# Designing a nanobody against Cmr5

The target is Cmr5, a bacterial protein associated with the CRISPR type III-B/RAMP module.

Target sequence: MFCPLQPREPVVNAKSPPKQTWEQQRAKHAWDTVSKLTGDKERKEFGTQAKKLPVRILTSGLGPSLAFLRAKKYAPELSKALNDWIKECAWAKRATETSGADADLMQKIIHGDAEFLRLATDECMAYLQWLVRFAEAADLVDTE

Starting nanobody, numbered sequentially along the chain: EVQLVESGGGLVQAGGSLRLSCVASGITISGNMLAWYRQPPGNERDWVATIADKYAIYADSVKGRFTVSRDNAKNTLYLQMNSLEPEDTATYYCWDFDDNIWGQGTLVTVSS

Structure prediction before any mutation:
């Protein structure tokens, strides 16, 4: 169900290497996002907002939570990371044809149906788990 | 030839310790995002720990008992496993996120 169709655990074939699982892809993308953050203030803001965002989504929904971050201009890299990750998902490309290929996640939510919102919400929550893990590790070590 | 080779598995009594090694050849793992996974008998492969840059993150079941580290000069990833429990019995695999390579696995058996 999540994003592109993925095989279960790698099928060993002498001629081809196993592919990453979708969970591994989430982890890699999340680390790539965190590792690119610069500046102590930006990193702390990202970490703070990433830790709060799951609760915001559960209480207010994905759309209102993203709108809040945009309105406050909090942690723009966080909103961007969610947009970029959802763009990797095949179901996001097929489920919405409303604002063109470059529609951001907010536009896809506004113009999509309840199924898109459910899938996007579940995926953002799974992805945030990895972002929070990496953000917490980086904050605890303070490695600027 | 590009490969990851795990070693250091074996039989150990509960409460004991083991250190696993994963030696890379044909690639340099310095700077890569690397992980340990484990597959208990008859179960799916589970995430154990990840090291990225100098940061490490752990599954809740192993926090405080396991430590992942690497030695870039030896091109080797390590997993120090302390306070082992029978539930830690599994084949342990290293994974390189950047090169999409699994190791072959090393069996750890923890007896009571």
């Amino acid at each position: 169900m999540f994003c592109p169709l993925q095989p279960r655990e790698p099928v060993v074939n002498a001629k081809s290497p196993p592919k990453q699982t979708w969970e591994q892809q989430r982890a890699k993308h999340a680390w790539d996002t965190v590792s690119k953050l610069t500046g102590d203030k930006e990193r702390k803001e990202f970490g703070t907002q990433a830790k709060k965002l799951p609760v915001r989504i559960l209480t207010s929904g994905l759309g209102p939570s993203l709108a809040f971050l945009r309105a406050k201009k909090y942690a723009p890299e966080l909103s961007k990371a969610l947009n970029d990750w959802i763009k990797e998902c095949a179901w996001a490309k097929r489920a919405t044809e409303t604002s063109g290929a470059d529609a951001d996640l907010m536009q896809k939510i506004i113009h999509g149906d309840a199924e898109f919102l459910r899938l996007a919400t579940d995926e953002c929550m799974a992805y945030l788990q990895w972002l929070v893990r990496f953000a917490e590790a980086a904050d605890l070590v303070d490695t600027e | 030839e590009v490969q990851l080779v795990e070693s250091g598995g074996g039989l150990v009594q509960a409460g004991g310790s083991l250190r696993l090694s994963c030696v890379a050849s044909g690639i340099t793992i310095s700077g890569n995002m690397l992980a340990w996974y484990r597959q208990p008998p008859g179960n799916e492969r589970d995430w154990v720990a990840t090291i990225a840059d100098k940061y490490a993150i752990y599954a809740d079941s192993v926090k405080g008992r396991f430590t992942v580290s690497r030695d870039n000069a030896k091109n080797t990833l390590y997993l120090q496993m302390n306070s082992l429990e029978p539930e830690d019995t599994a084949t342990y695999y290293c994974w390189d996120f950047d090169d999409n390579i699994w190791g072959q696995g090393t069996l750890v058996t923890v007896s009571s």

All structures and binding outcomes here are computational predictions, and none has been measured.

## The binder loops at target Q24 and W31

What does F97Y do in the binder's CDR3?

Result: The variant comes out far behind the starting design in the prediction. Binder F97 lies against target Q24, A27 and K28, and its backbone hydrogen-bonds to Q20. Tyrosine adds only a hydroxyl, yet the model finds no convincing binding arrangement. The original contacts do not explain why.

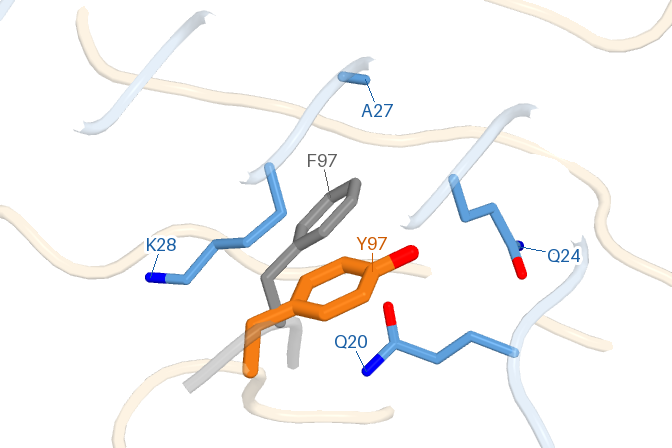
F97Y beside target Q20, Q24, A27 and K28, with the old side chain in gray, the new one in orange and target residues in blue. Throughout, dashed lines are the polar contacts of just the one model drawn; the text follows the consensus of the predictions, so the two can differ.

How does D53I fare in CDR2?

Result: It is strongly disfavored by the calculation. Binder D53 rests against target W31. Isoleucine might seem a natural partner for that aromatic ring, but the variant cannot be placed reliably. Aspartate often stabilizes tight turns, so the loop may need it to hold its shape.

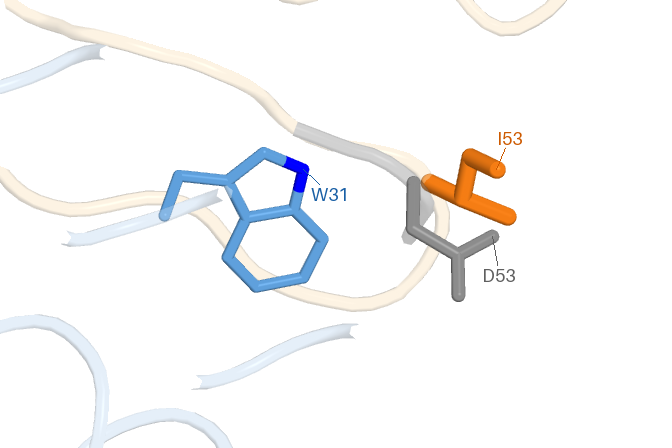
D53I near target W31, with the variant laid onto the earlier design's pose.

## Around target W31 and F134

What happens with I57V in CDR2?

Result: The predicted effect is positive, making this the best design so far. Binder I57 touches target W130, R133 and F134, while V57 keeps only the last two. Binder N100 also loses its packing against target Q20. Fewer contacts do not explain a gain, though a hydrophobic side chain one carbon smaller may fit more comfortably.

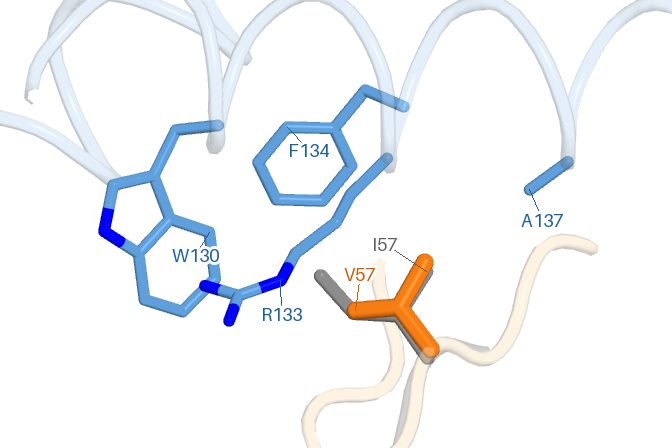
I57V beside target W130, R133, F134 and A137.

With V57 in place, what does M33Y do in CDR1?

Result: It comes out behind in the prediction. Binder M33 nestles among target A27, K28, W31 and F134. The variant docks differently, with Y33 against target R56, T59 and F68 and hydrogen-bonded to S60. A rigid ring may not fit the space that flexible methionine fills.

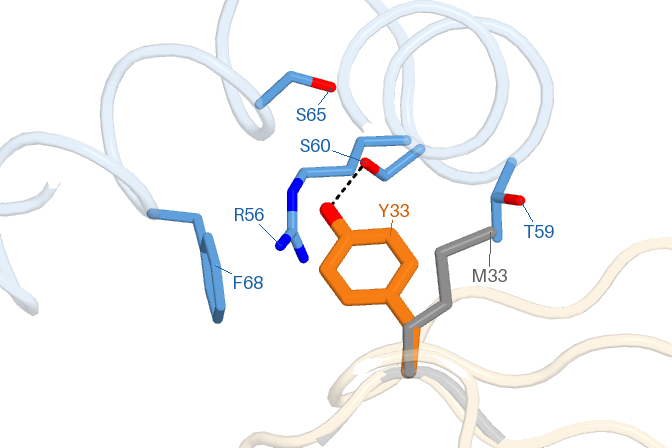
M33Y with target R56, T59, S60, S65 and F68, the old binder laid onto the new pose.

What about Y55H in CDR2?

Result: The predicted effect is strongly negative. Binder Y55 spans target W31, A137, A138 and V141 and hydrogen-bonds to R43. With histidine, no dependable complex emerges. Its smaller, more polar ring probably covers this hydrophobic patch poorly.

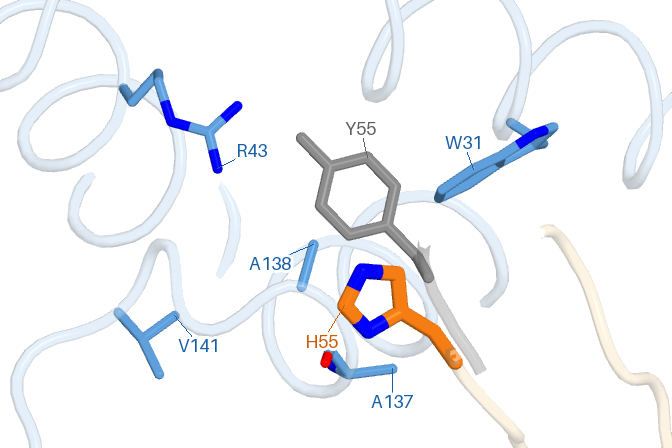
Y55H among target W31, R43, A137, A138 and V141.

How does A52M change CDR2?

Result: The prediction is essentially unchanged, and alanine stays. Binder A52 touches only target W31, whereas methionine also reaches F134. Binder T50 loses its own contact with F134, so the longer side chain may simply take over a neighbor's job.

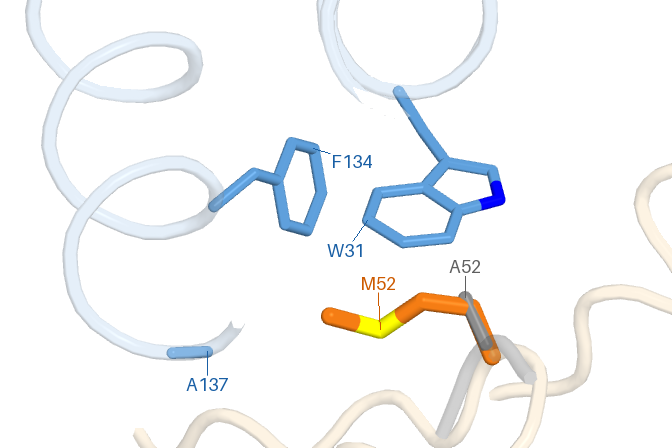
A52M beside target W31, F134 and A137.

And A52P at the same position?

Result: The calculation disfavors it. Proline also extends the contact from target W31 to F134, while binder D53 loses touch with W31. Since methionine is tolerated, added bulk is an unlikely cause. Proline's constrained backbone and missing amide hydrogen may suit the loop poorly.

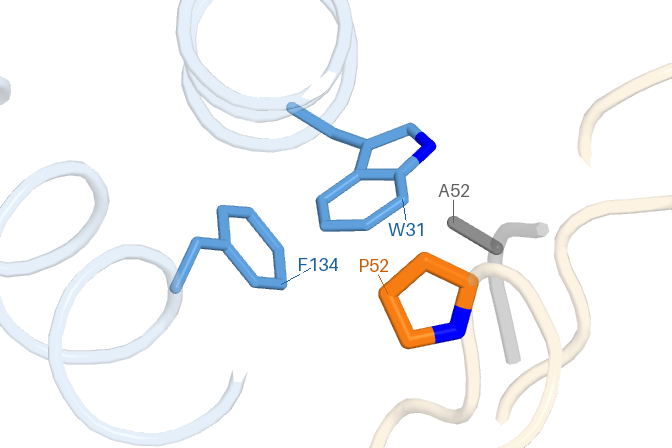
A52P beside target W31 and F134.

## From target Q20 across to V141

What does W95L do at the base of CDR3?

Result: The variant falls far behind the best design so far in the prediction. Binder W95 packs against target Q20 and Q24, and leucine leaves the model without a credible docking. Glutamine side chains can lie along tryptophan's broad face, a surface leucine probably cannot replace.

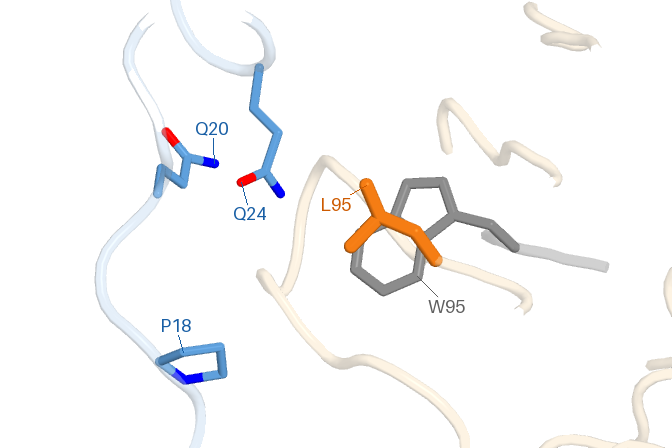
W95L near target P18, Q20 and Q24.

How does M33Q fare in CDR1?

Result: The calculation strongly disfavors it. Glutamine is close to methionine in length, but it would bring a polar amide to where binder M33 meets target A27, K28, W31 and F134. No reliable placement is found. Together with M33Y, this suggests a need for both flexibility and nonpolar character.

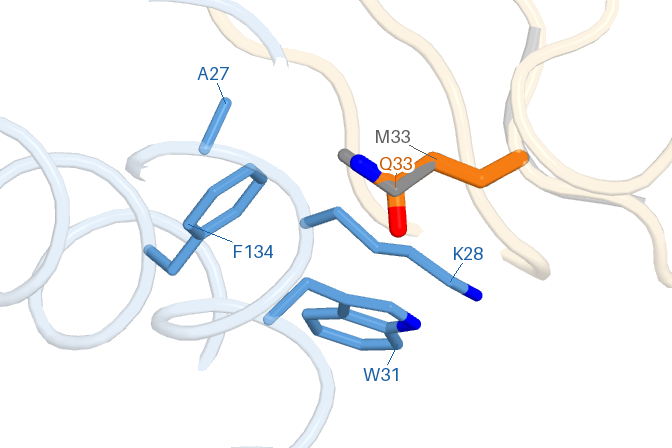
M33Q among target A27, K28, W31 and F134, with the variant laid onto the earlier design's pose.

What follows from Y55R in CDR2?

Result: The predicted effect is large and negative, with no trustworthy bound structure. Arginine is long, but it lacks the aromatic ring that binder Y55 sets against target W31, A137, A138 and V141. Its positive charge could also be unwelcome near target R43.

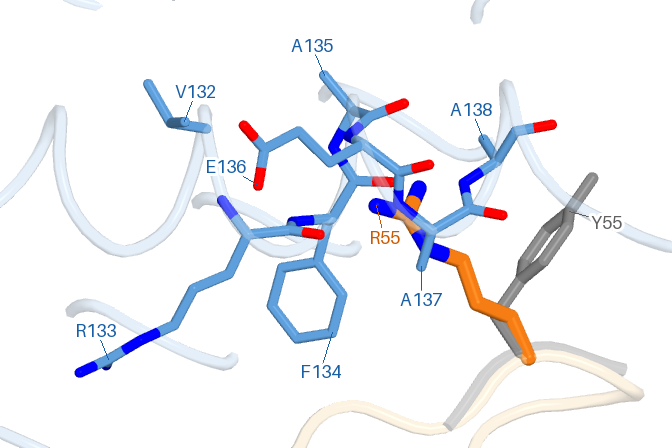
Y55R near the target stretch from V132 to A138, with the variant laid onto the earlier design's pose.

What does F97Y do when the binder carries V57?

Result: This time it comes out ahead in the prediction and joins V57 in the best design so far. In this background, binder F97 touches target Q24 and A27 and makes a backbone hydrogen bond to Q20. Y97 gives up that bond, keeps both packing contacts and adds K28. Binder W102 also gains contact with target P18.

The added packing may help, but it does not explain the reversal from the first trial. The two backgrounds differ only by I57V, in another loop, so a substitution's predicted effect need not transfer even between close relatives.

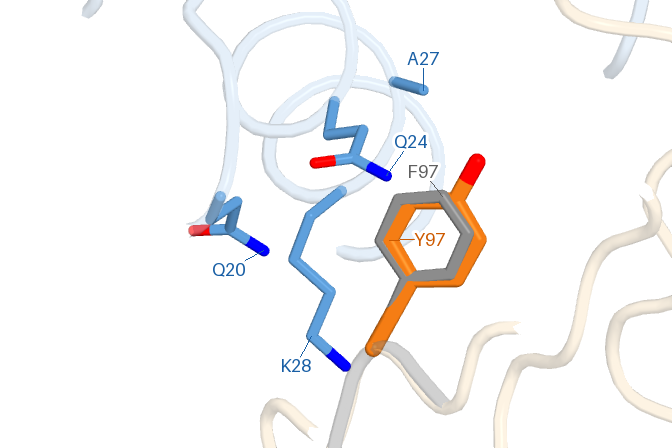
F97Y beside target Q20, Q24, A27 and K28, with the old binder laid onto the new pose.

## CDR2 against target W31 and the helix from W130 to V141

What happens with V57A?

Result: It is heavily disfavored by the calculation. Binder V57 packs against target R133 and F134, and the alanine variant has no convincing bound position. A lone methyl group probably leaves too much space. Valine is the favored size of the three tried, so the benefit of trimming isoleucine does not extend further.

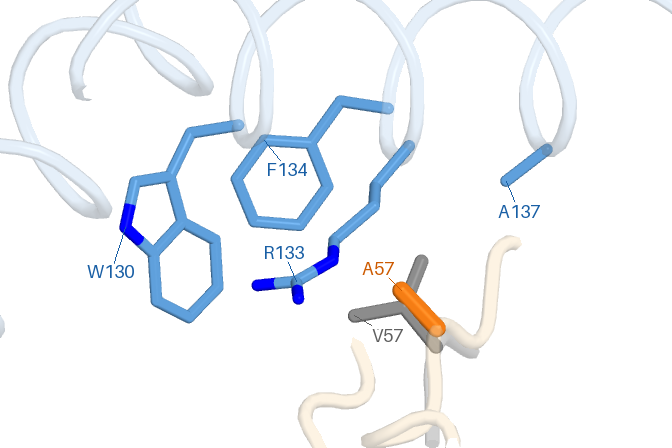
V57A beside target W130, R133, F134 and A137.

How does A52M behave alongside V57 and Y97?

Result: Again the predicted effect is about neutral, and alanine is retained. Methionine adds target F134 to the existing W31 contact, but here binder D53 loses contact with W31. That loss also occurs with A52P, so by itself it is unlikely to explain proline's poorer showing.

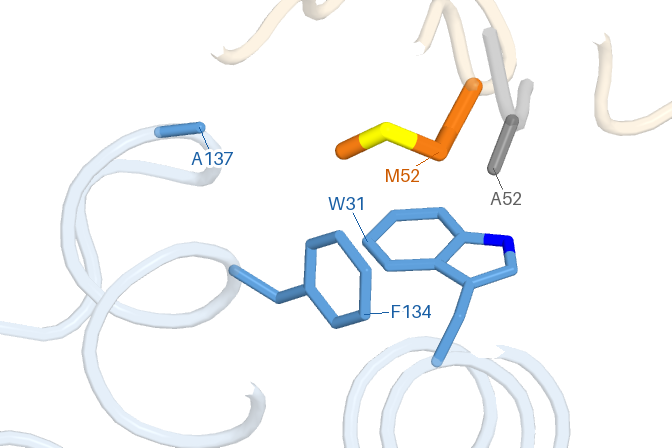
A52M next to target W31, F134 and A137.

## The two ends of the interface, target Q20 and V141

What does W95N do in CDR3?

Result: The variant lands far behind in the prediction. Asparagine could in principle hydrogen-bond with target Q20 and Q24, which binder W95 packs against, but the model settles on no reliable complex. With a smaller nonpolar residue and a smaller polar one both disfavored, the large ring itself seems to matter.

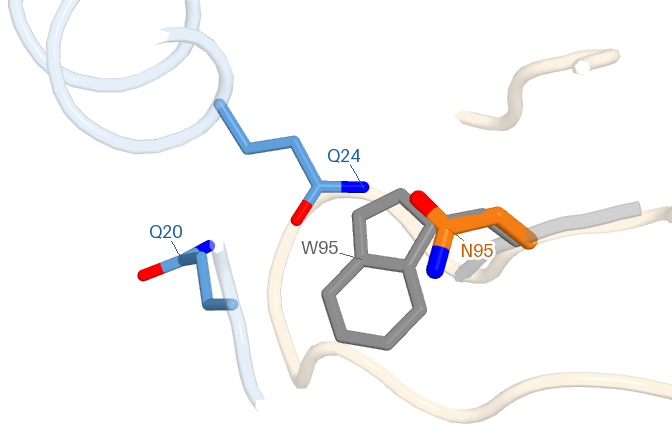
W95N near target Q20 and Q24, with the variant laid onto the earlier design's pose.

How about Y55D in CDR2?

Result: The predicted effect is sharply negative, and the binder cannot be docked with confidence. In the best design so far, binder Y55 covers target W31, A137, A138 and V141 without the earlier hydrogen bond to R43. Aspartate would put a short, charged group on that nonpolar surface. As with histidine and arginine, lost hydrophobic coverage is the likely problem.

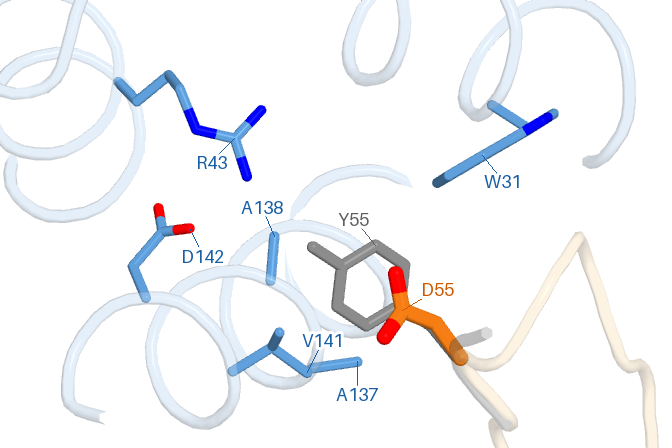
Y55D among target W31, R43, A137, A138, V141 and D142, with the variant laid onto the earlier design's pose.

What does N100L do in CDR3?

Result: The calculation favors it, and it is carried forward. Binder N100 hydrogen-bonds to target Q20 in the starting design but by now only grazes it. Leucine packs against Q20, although binder W102 loses its contact with target Q24. An asparagine that no longer makes that bond may offer less than a hydrophobic side chain lying along the glutamine.

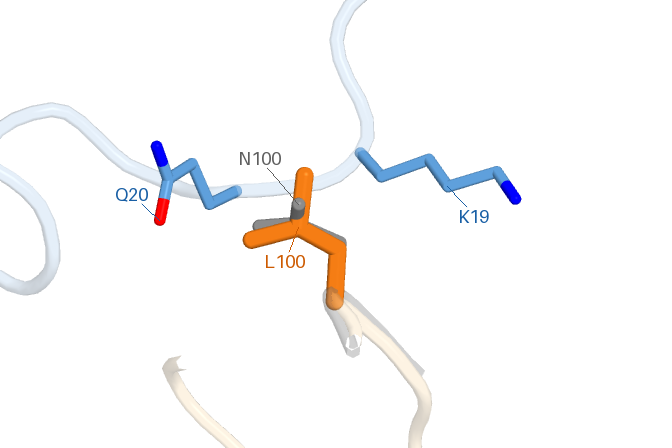
N100L beside target K19 and Q20.

## The whole interface

The best design overall is I57V+F97Y+N100L. It comes out far ahead of the starting nanobody in the prediction, although its modelled interface is only moderately confident.

Final sequence: EVQLVESGGGLVQAGGSLRLSCVASGITISGNMLAWYRQPPGNERDWVATIADKYAVYADSVKGRFTVSRDNAKNTLYLQMNSLEPEDTATYYCWDYDDLIWGQGTLVTVSS

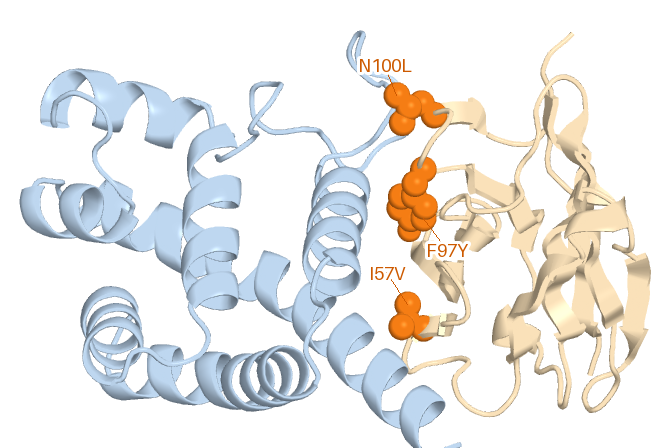
The final complex, with the target in pale blue, the binder in pale orange and side chains that differ from the start as orange spheres.

On the target's hydrophobic patch around W31 and F134, the predictions favor a flexible, nonpolar methionine at binder position 33, tyrosine at 55 and a medium-sized valine at 57. Binder position 52 accepts alanine or methionine, and aspartate is preferred to isoleucine at 53.

Along target Q20 to K28, they favor tryptophan at binder position 95, leucine at 100 and, with V57 present, tyrosine at 97. Binder D98 forms a salt bridge with target K28, framework Y37 hydrogen-bonds to Q24, and framework W47 packs against W130 and R133, but no trial tests these three positions.

The predictions argue against shrinking W95, putting histidine or a charged residue at 55, and making position 33 polar or aromatic. They also disfavor proline at 52 and cutting position 57 down to alanine.